Designing a nanobody against an HdeA/HdeB family protein

The target, an HdeA/HdeB family protein from Alphaproteobacteria: MYRYAFIAMLAASPLAAAETKEQSCQYQSDVVAAIQQARLDRVKERDVPAAVAATNPTWPASYNNAIPLIAPWVYQQKMGDIRNKDLSEAWLELCLKQ

The starting nanobody: EVQLLESGGGLVQPGGSLRLSCAASGRSISGYIMAWFRQAPGKERELVSEIMTSSFTNYADSVKGRFTISRDNSKNTLYLQMNSLKPEDTAVYYCNAKNLVNFFGRSYWGQGTLVTVSS

In silico complex, binder last:
Amino acid sequence: MYRYAFIAMLAASPLAAAETKEQSCQYQSDVVAAIQQARLDRVKERDVPAAVAATNPTWPASYNNAIPLIAPWVYQQKMGDIRNKDLSEAWLELCLKQ
Amino acid sequence: EVQLLESGGGLVQPGGSLRLSCAASGRSISGYIMAWFRQAPGKERELVSEIMTSSFTNYADSVKGRFTISRDNSKNTLYLQMNSLKPEDTAVYYCNAKNLVNFFGRSYWGQGTLVTVSS
Repeated sequence: MYRYAFIAMLAASPLAAAETKEQSCQYQSDVVAAIQQARLDRVKERDVPAAVAATNPTWPASYNNAIPLIAPWVYQQKMGDIRNKDLSEAWLELCLKQ
Repeated sequence: EVQLLESGGGLVQPGGSLRLSCAASGRSISGYIMAWFRQAPGKERELVSEIMTSSFTNYADSVKGRFTISRDNSKNTLYLQMNSLKPEDTAVYYCNAKNLVNFFGRSYWGQGTLVTVSS
């Protein structure tokens, strides 16, 4: 039976995590910021993935897979909060605490 | 991994108050978006309130001004203070934690606590 000590690196999880936690959280918060901006621009929720992609983002393309998961949450917030609060800053803070 | 256990539900008269607690175990909730949902008989589960940070909270219109969500990360506990309760608030209330690190939108749910508002 192989120990995962070596592989476990483990192939299993974190190869996507070649980035540091800080880098990952920053990329996630940038995705959130782009979605928040799309909502400020009145982009319909179903069009958000294409609209964000059209901005030619600098984050690794795998982070685009999170857009359809995060966008519904951003779009259920009150518009006053979208105009007046920085979701990406709050996301970054929570991500770093995980 | 994260277990959520709600408490504080019960029978209360209209106009009364209850405070729900959600004790988390297994992991700290400090990095999670926490929420309360409720499900009345025959209805779909609906968001009642959510908290990202102490200054970023959301409420369903039907509970705004009557319910207050809060979290105490040092006690690993989420709260819902419910005031001016109405029969329409009768439901099973569920605690929910959204995992930010996992982009798949995975949620953790408690088993629920029943709130009945009846004269």

The site is largely helical. The binder's Ile33 (CDR1), Met52 (CDR2) and Leu100 (CDR3) cover a hydrophobic patch formed by target Trp73, Ala90, Trp91 and Leu94. Binder Glu50 hydrogen-bonds to target Trp73 and Gln77, and framework Asp61 forms a salt bridge with target Lys78.

All structures and outcomes here come from computation, not from experiment. Numbering runs sequentially along each chain and follows no antibody scheme. Every substitution is made in the template, the best binder so far, which is at first the starting nanobody.

1. Q: Is the interaction with the target likely to be reinforced by serine in place of Gly31? A: No, likely undermined. The backbone of this CDR1 glycine hydrogen-bonds to target Gln98, whereas the variant cannot be placed reliably on the target. In this template, a side chain may disturb the loop's shape.

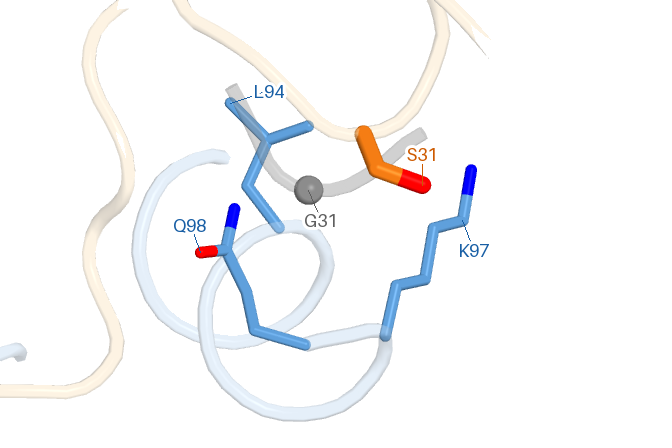
Serine (new, orange) in place of Gly31 (old, gray), with target Leu94, Lys97 and Gln98 in blue. Each close-up shows one of several predicted models, with close polar atoms joined by dashes; the text goes by what most predictions agree on, which may be fewer bonds.

2. Q: Does tyrosine in place of Ser30 weaken predicted binding? A: Yes, it does. Ser30 in CDR1 only grazes target Leu94 and Lys97, and with tyrosine no dependable binding position emerges. The ring may be too bulky for this edge of the site.

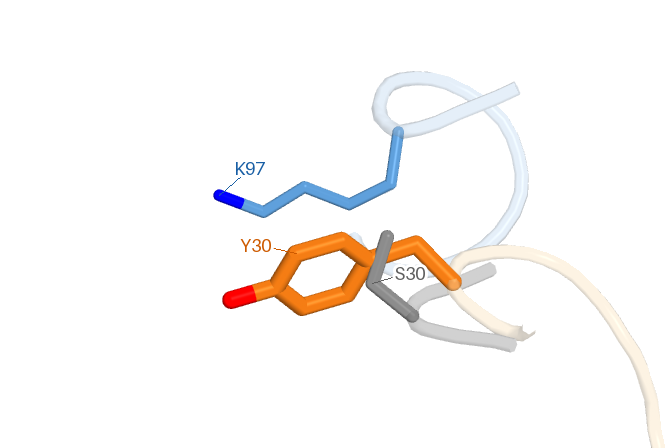
Tyrosine in place of Ser30, with target Lys97.

3. Q: The variant with threonine in place of Gly31 and leucine in place of Phe104 is a better predicted binder than the template. Agree or disagree? A: Disagree; it is predicted to bind far worse. Gly31 bonds to target Gln98, and Phe104 in CDR3 rests against target Leu69. The variant's placement is uncertain, and this result alone cannot divide the blame.

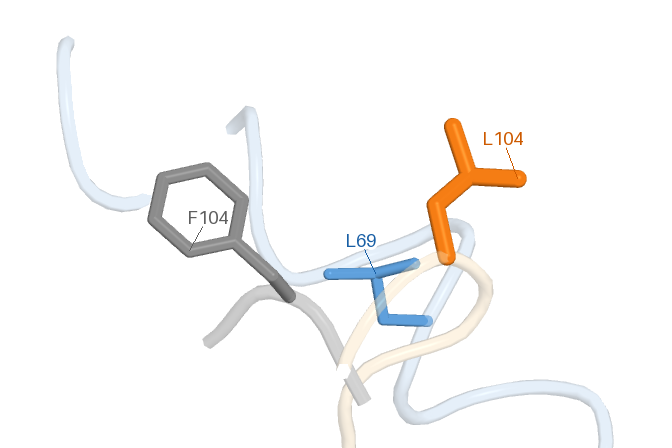
Leucine in place of Phe104, overlaid on the template's pose, with target Leu69.

4. Q: Is the interaction likely to be reinforced by arginine in place of Ser30? A: No, likely undermined, and badly. Serine's light contact with target Leu94 and Lys97 gives way to a poorly defined complex. Bulk may again be the trouble, perhaps compounded by repulsion from that lysine.

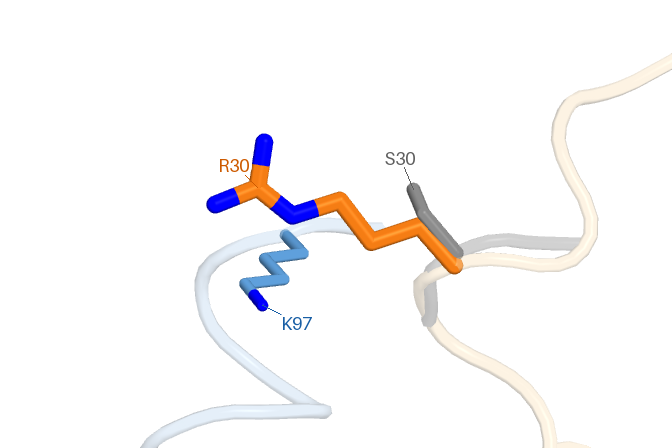
Arginine in place of Ser30, overlaid on the template's pose, with target Lys97.

5. Q: Does histidine in place of Leu100 weaken predicted binding? A: Yes, greatly. This CDR3 leucine lies against target Trp91 and Leu94, and the variant finds no convincing fit. A polar ring probably suits this greasy patch poorly.

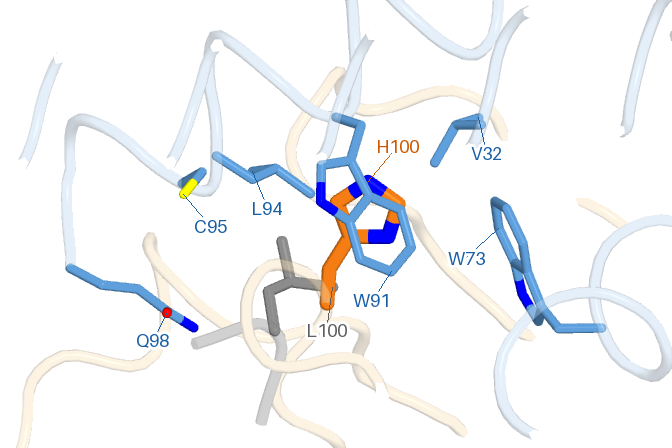
Histidine in place of Leu100, overlaid on the template's pose, with target Trp73, Trp91 and Leu94.

6. Q: Leucine in place of Phe104, on its own, makes a better predicted binder. Agree or disagree? A: Disagree; it is expected to bind worse. Phenylalanine meets target Leu69, while leucine leaves the binding arrangement in doubt. Keeping the position hydrophobic is apparently not enough.

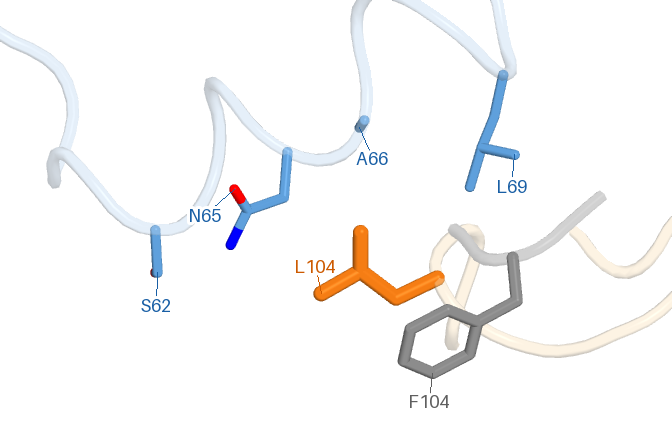
Leucine in place of Phe104, with target Ser62, Asn65, Ala66 and Leu69.

7. Q: Is the interaction likely to be reinforced by tyrosine in place of Asn99? A: No, likely much undermined. Asn99 in CDR3 hardly reaches target Gln98, yet the variant has no trustworthy placement. So faint a contact does not explain the loss; the asparagine may support its own loop.

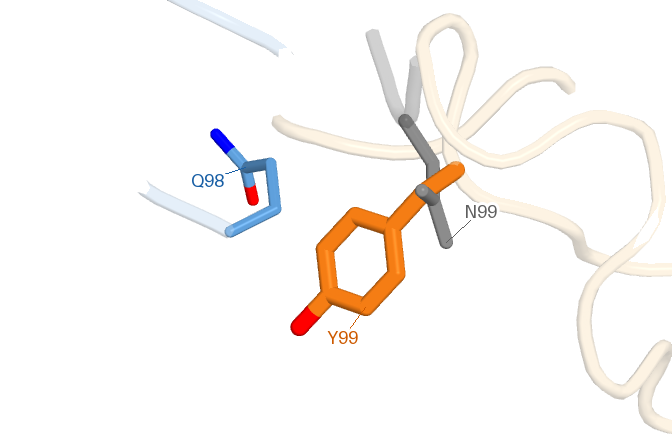
Tyrosine in place of Asn99, with target Gln98.

8. Q: Does alanine in place of Ser30 weaken predicted binding? A: No, it looks unaffected. Alanine settles against target Lys97, which serine only brushed, and binder Phe103 gains contact with target Leu69. Small size seems to matter more here than the hydroxyl. With no clear gain, the template keeps Ser30.

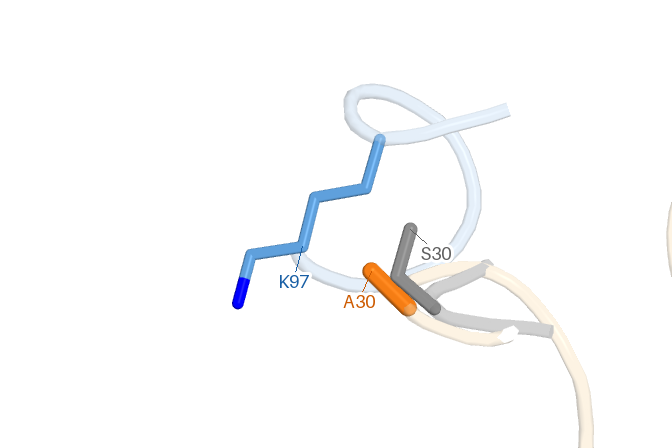
Alanine in place of Ser30, with target Lys97.

9. Q: Methionine in place of Phe103 makes a better predicted binder. Agree or disagree? A: Disagree; modeled binding is worse. The CDR3 ring nestles against target Gln28, Tyr63 and Ala66, while the variant's position is unresolved. A flexible chain may be a poor substitute for a flat, rigid surface.

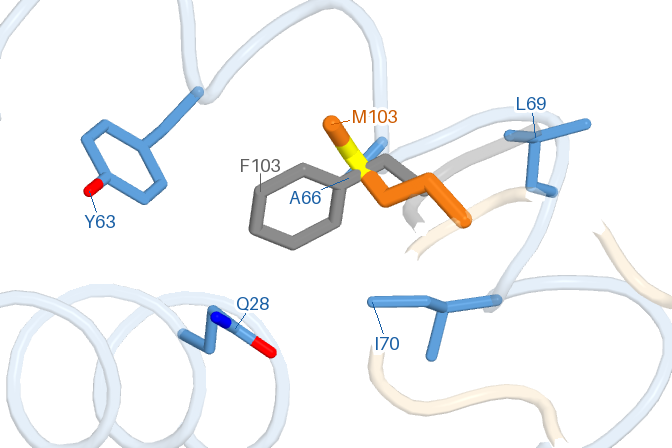
Methionine in place of Phe103, with target Gln28, Tyr63 and Ala66.

10. Q: Is the interaction likely to be reinforced by arginine in place of Leu100? A: No, likely severely undermined. Leucine covers target Trp91 and Leu94, and arginine yields no credible complex. Burying a charge is costly, and the histidine result also suggests that this position needs a nonpolar side chain.

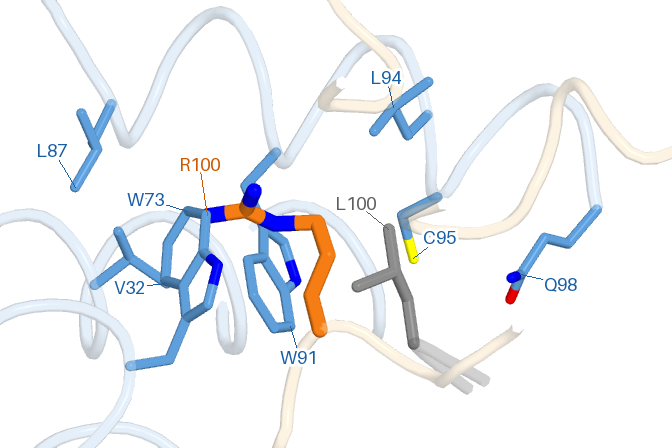
Arginine in place of Leu100, overlaid on the template's pose, with target Trp73, Trp91 and Leu94.

11. Q: Does aspartate in place of Tyr32 weaken predicted binding? A: No, it strengthens it greatly. Both CDR1 residues merely skim target Leu94 and Gln98, so local contacts do not explain the gain. Elsewhere, binder Thr53 now presses on target Ala90 and Glu93, and binder Phe56 on Ala90. Binder Ser55 loses its backbone hydrogen bond to target Lys85, and binder Val101 and Phe103 ease off target Gln98 and Tyr63, respectively. The nanobody may be seated differently. This variant becomes the template.

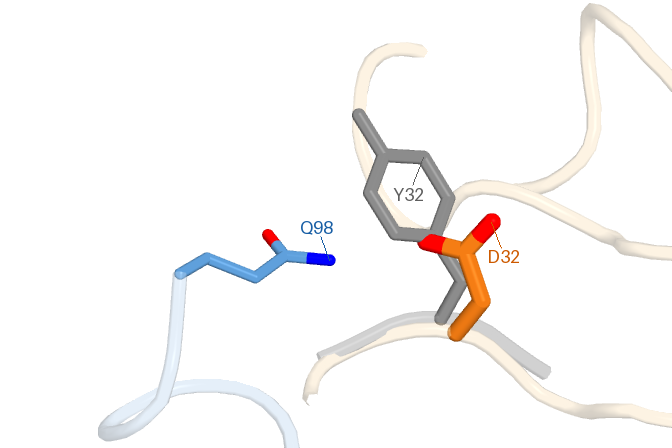
Aspartate in place of Tyr32, with target Gln98.

12. Q: Tyrosine in place of Asp32, with glycine in place of Ser55, makes a better predicted binder. Agree or disagree? A: Disagree; computed binding is far worse. Asp32 lightly touches target Leu94 and Gln98, as Ser55 in CDR2 does target Lys85, and the variant cannot be positioned with confidence. Undoing the previous gain probably contributes, but glycine's share is unknown.

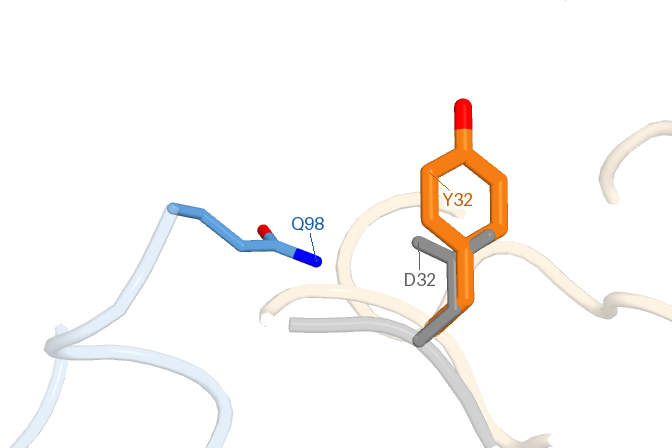
Tyrosine in place of Asp32, overlaid on the template's pose, with target Gln98.

13. Q: Is the interaction likely to be reinforced by serines in place of both Thr53 and Phe104? A: Yes, likely reinforced. In the template, Thr53 in CDR2 contacts target Ala90 and Glu93, and Phe104 lies against target Ile70, Trp73 and Trp91. The serines only graze target Glu93 and Leu69, respectively. However, binder Phe56 and Leu100 gain packing with target Trp73, and binder Val101 with target Trp91. Binder Gly31 loses its bond to target Gln98, and Leu100 its packing with target Leu94. Smaller side chains may let their neighbors approach the tryptophans, though neither substitution can be credited alone. Both enter the template.

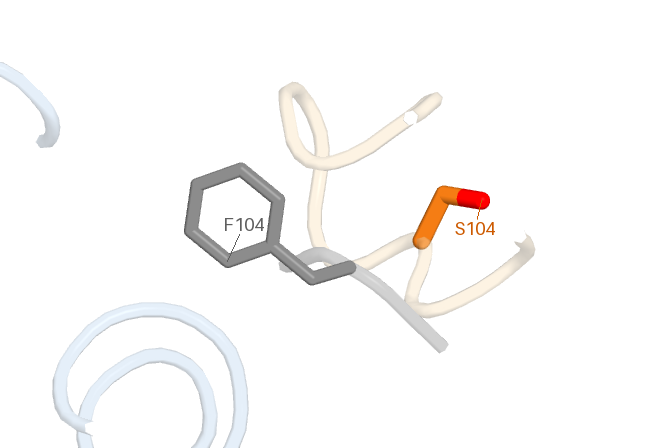
Serine in place of Phe104, with the old binder overlaid on the new pose and no target residue near enough to draw.

14. Q: Do threonine in place of Gly31 and leucine in place of Ser104 weaken predicted binding? A: Yes, greatly. Where glycine skims target Leu94 and Gln98, threonine presses against Lys97 and Gln98 and makes a backbone hydrogen bond to the latter. Leucine, like serine, scarcely meets target Leu69. Binder Phe103 gains contact with target Gln28, but binder Ser30 loses a hydrogen bond to the target's Lys97 backbone, and binder Phe56 leaves target Trp73. These losses may outweigh the gains.

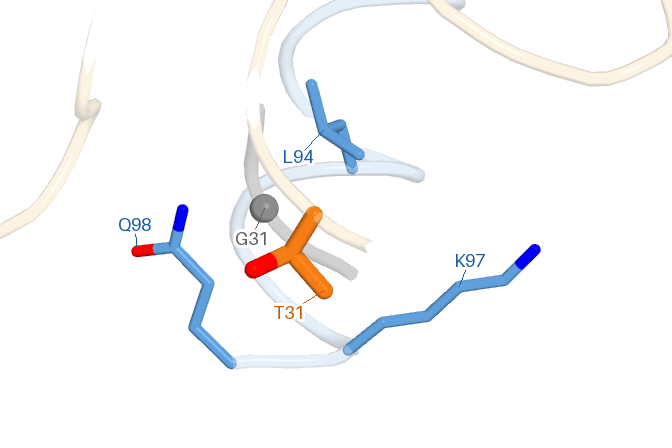
Threonine in place of Gly31, with target Leu94, Lys97 and Gln98.

15. Q: Tyrosine in place of Asp32, this time alone, makes a better predicted binder. Agree or disagree? A: Disagree; it is expected to bind worse. Either residue just brushes target Leu94. Binder Gly31 even regains its bond to target Gln98, and binder Ile33 adds packing with target Leu94. The preference for aspartate holds, still unexplained by contacts.

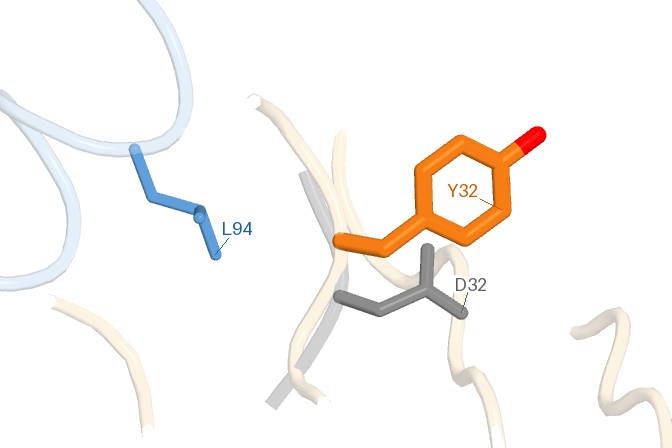
Tyrosine in place of Asp32, with target Leu94.

16. Q: Is the interaction likely to be reinforced by isoleucine in place of Met52? A: No, likely undermined. This CDR2 methionine spans target Trp73, Ala90, Trp91 and Leu94. Isoleucine keeps only Trp73 and Ala90, and binder Phe56 comes off Trp73. The shorter, branched chain seems unable to reach across the patch.

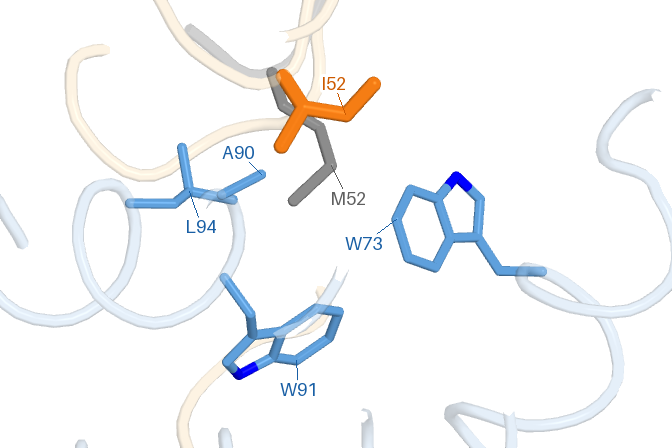
Isoleucine in place of Met52, with target Trp73, Ala90, Trp91 and Leu94.

17. Q: Does aspartate in place of Ser54 weaken predicted binding? A: Yes, by a wide margin. Neither residue at this CDR2 position touches the target consistently, so contacts offer no explanation. Repulsion from target Glu93 is one possibility, since charges act at a distance.

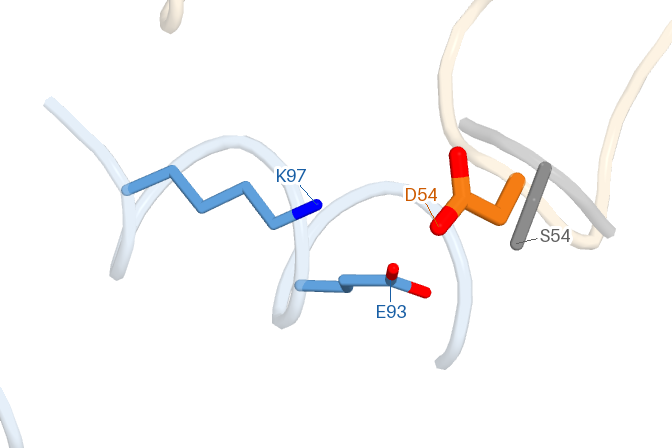
Aspartate in place of Ser54, with target Glu93 and Lys97.

18. Q: Serine in place of Gly31 makes a better predicted binder than the present template. Agree or disagree? A: Agree, it is predicted to bind better. Serine rests against target Gln98, which glycine only grazed, although binder Val101 loses packing with target Leu94 and Gln98. The same substitution hurt in variant 1, so the intervening changes may have made room for it. Ser31 joins the template.

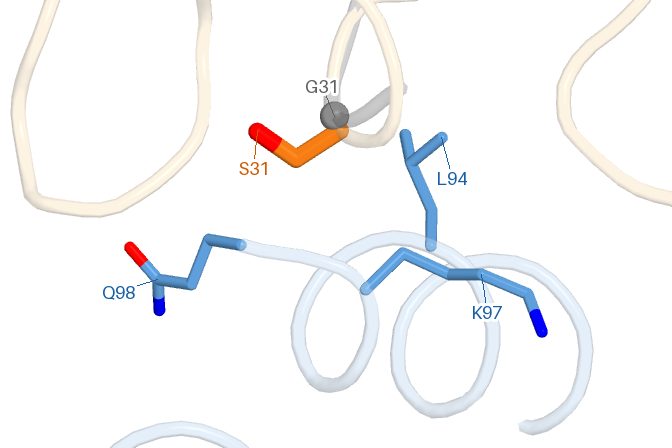
Serine in place of Gly31, with target Leu94, Lys97 and Gln98.

19. Q: Is the interaction likely to be reinforced by arginine in place of Ser53? A: No, likely heavily undermined. Ser53 now hydrogen-bonds to target Glu93. Arginine could in principle pair with that glutamate, but no reliable complex emerges, perhaps because the long side chain does not fit.

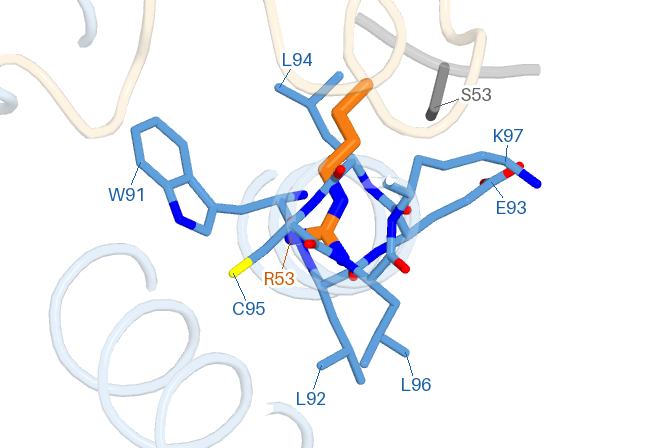
Arginine in place of Ser53, overlaid on the template's pose, with target Trp91 through Lys97, including Glu93.

The best design overall is variant 18, which carries Ser31, Asp32, Ser53 and Ser104. Its interface is modeled with confidence, and it is predicted to bind far better than the starting nanobody.

Its sequence: EVQLLESGGGLVQPGGSLRLSCAASGRSISSDIMAWFRQAPGKERELVSEIMSSSFTNYADSVKGRFTISRDNSKNTLYLQMNSLKPEDTAVYYCNAKNLVNFSGRSYWGQGTLVTVSS

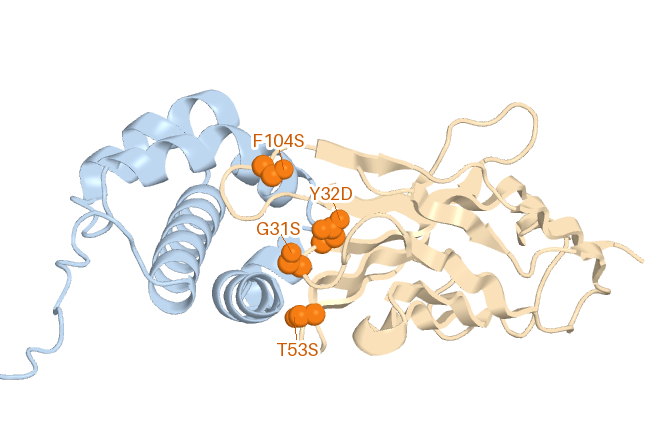
The final complex, with the target pale blue, the binder pale orange and side chains that differ from the start as orange spheres.

The predictions favor a binder that covers target Trp73 and Trp91 with nonpolar side chains: a long methionine at 52 and leucine at 100, joined by Ile33, Phe56 and Val101. They also favor an aromatic ring at binder position 103, against target Tyr63 and Ala66. Around this core, binder Glu50 and Asn58 hydrogen-bond to target Gln77, binder Asn102 to target Gln28 and Gln98, and binder Asp61 pairs with target Lys78, though no variant tests these.

Elsewhere on the binder, the predictions prefer aspartate at 32, serine or alanine at 30, serines together at 53 and 104, and serine at 31 once the other changes are present. They disfavor bulk at 30, arginine at 53, tyrosine at 99, polar or charged residues at 100, isoleucine at 52, aspartate at 54 and leucine at 104.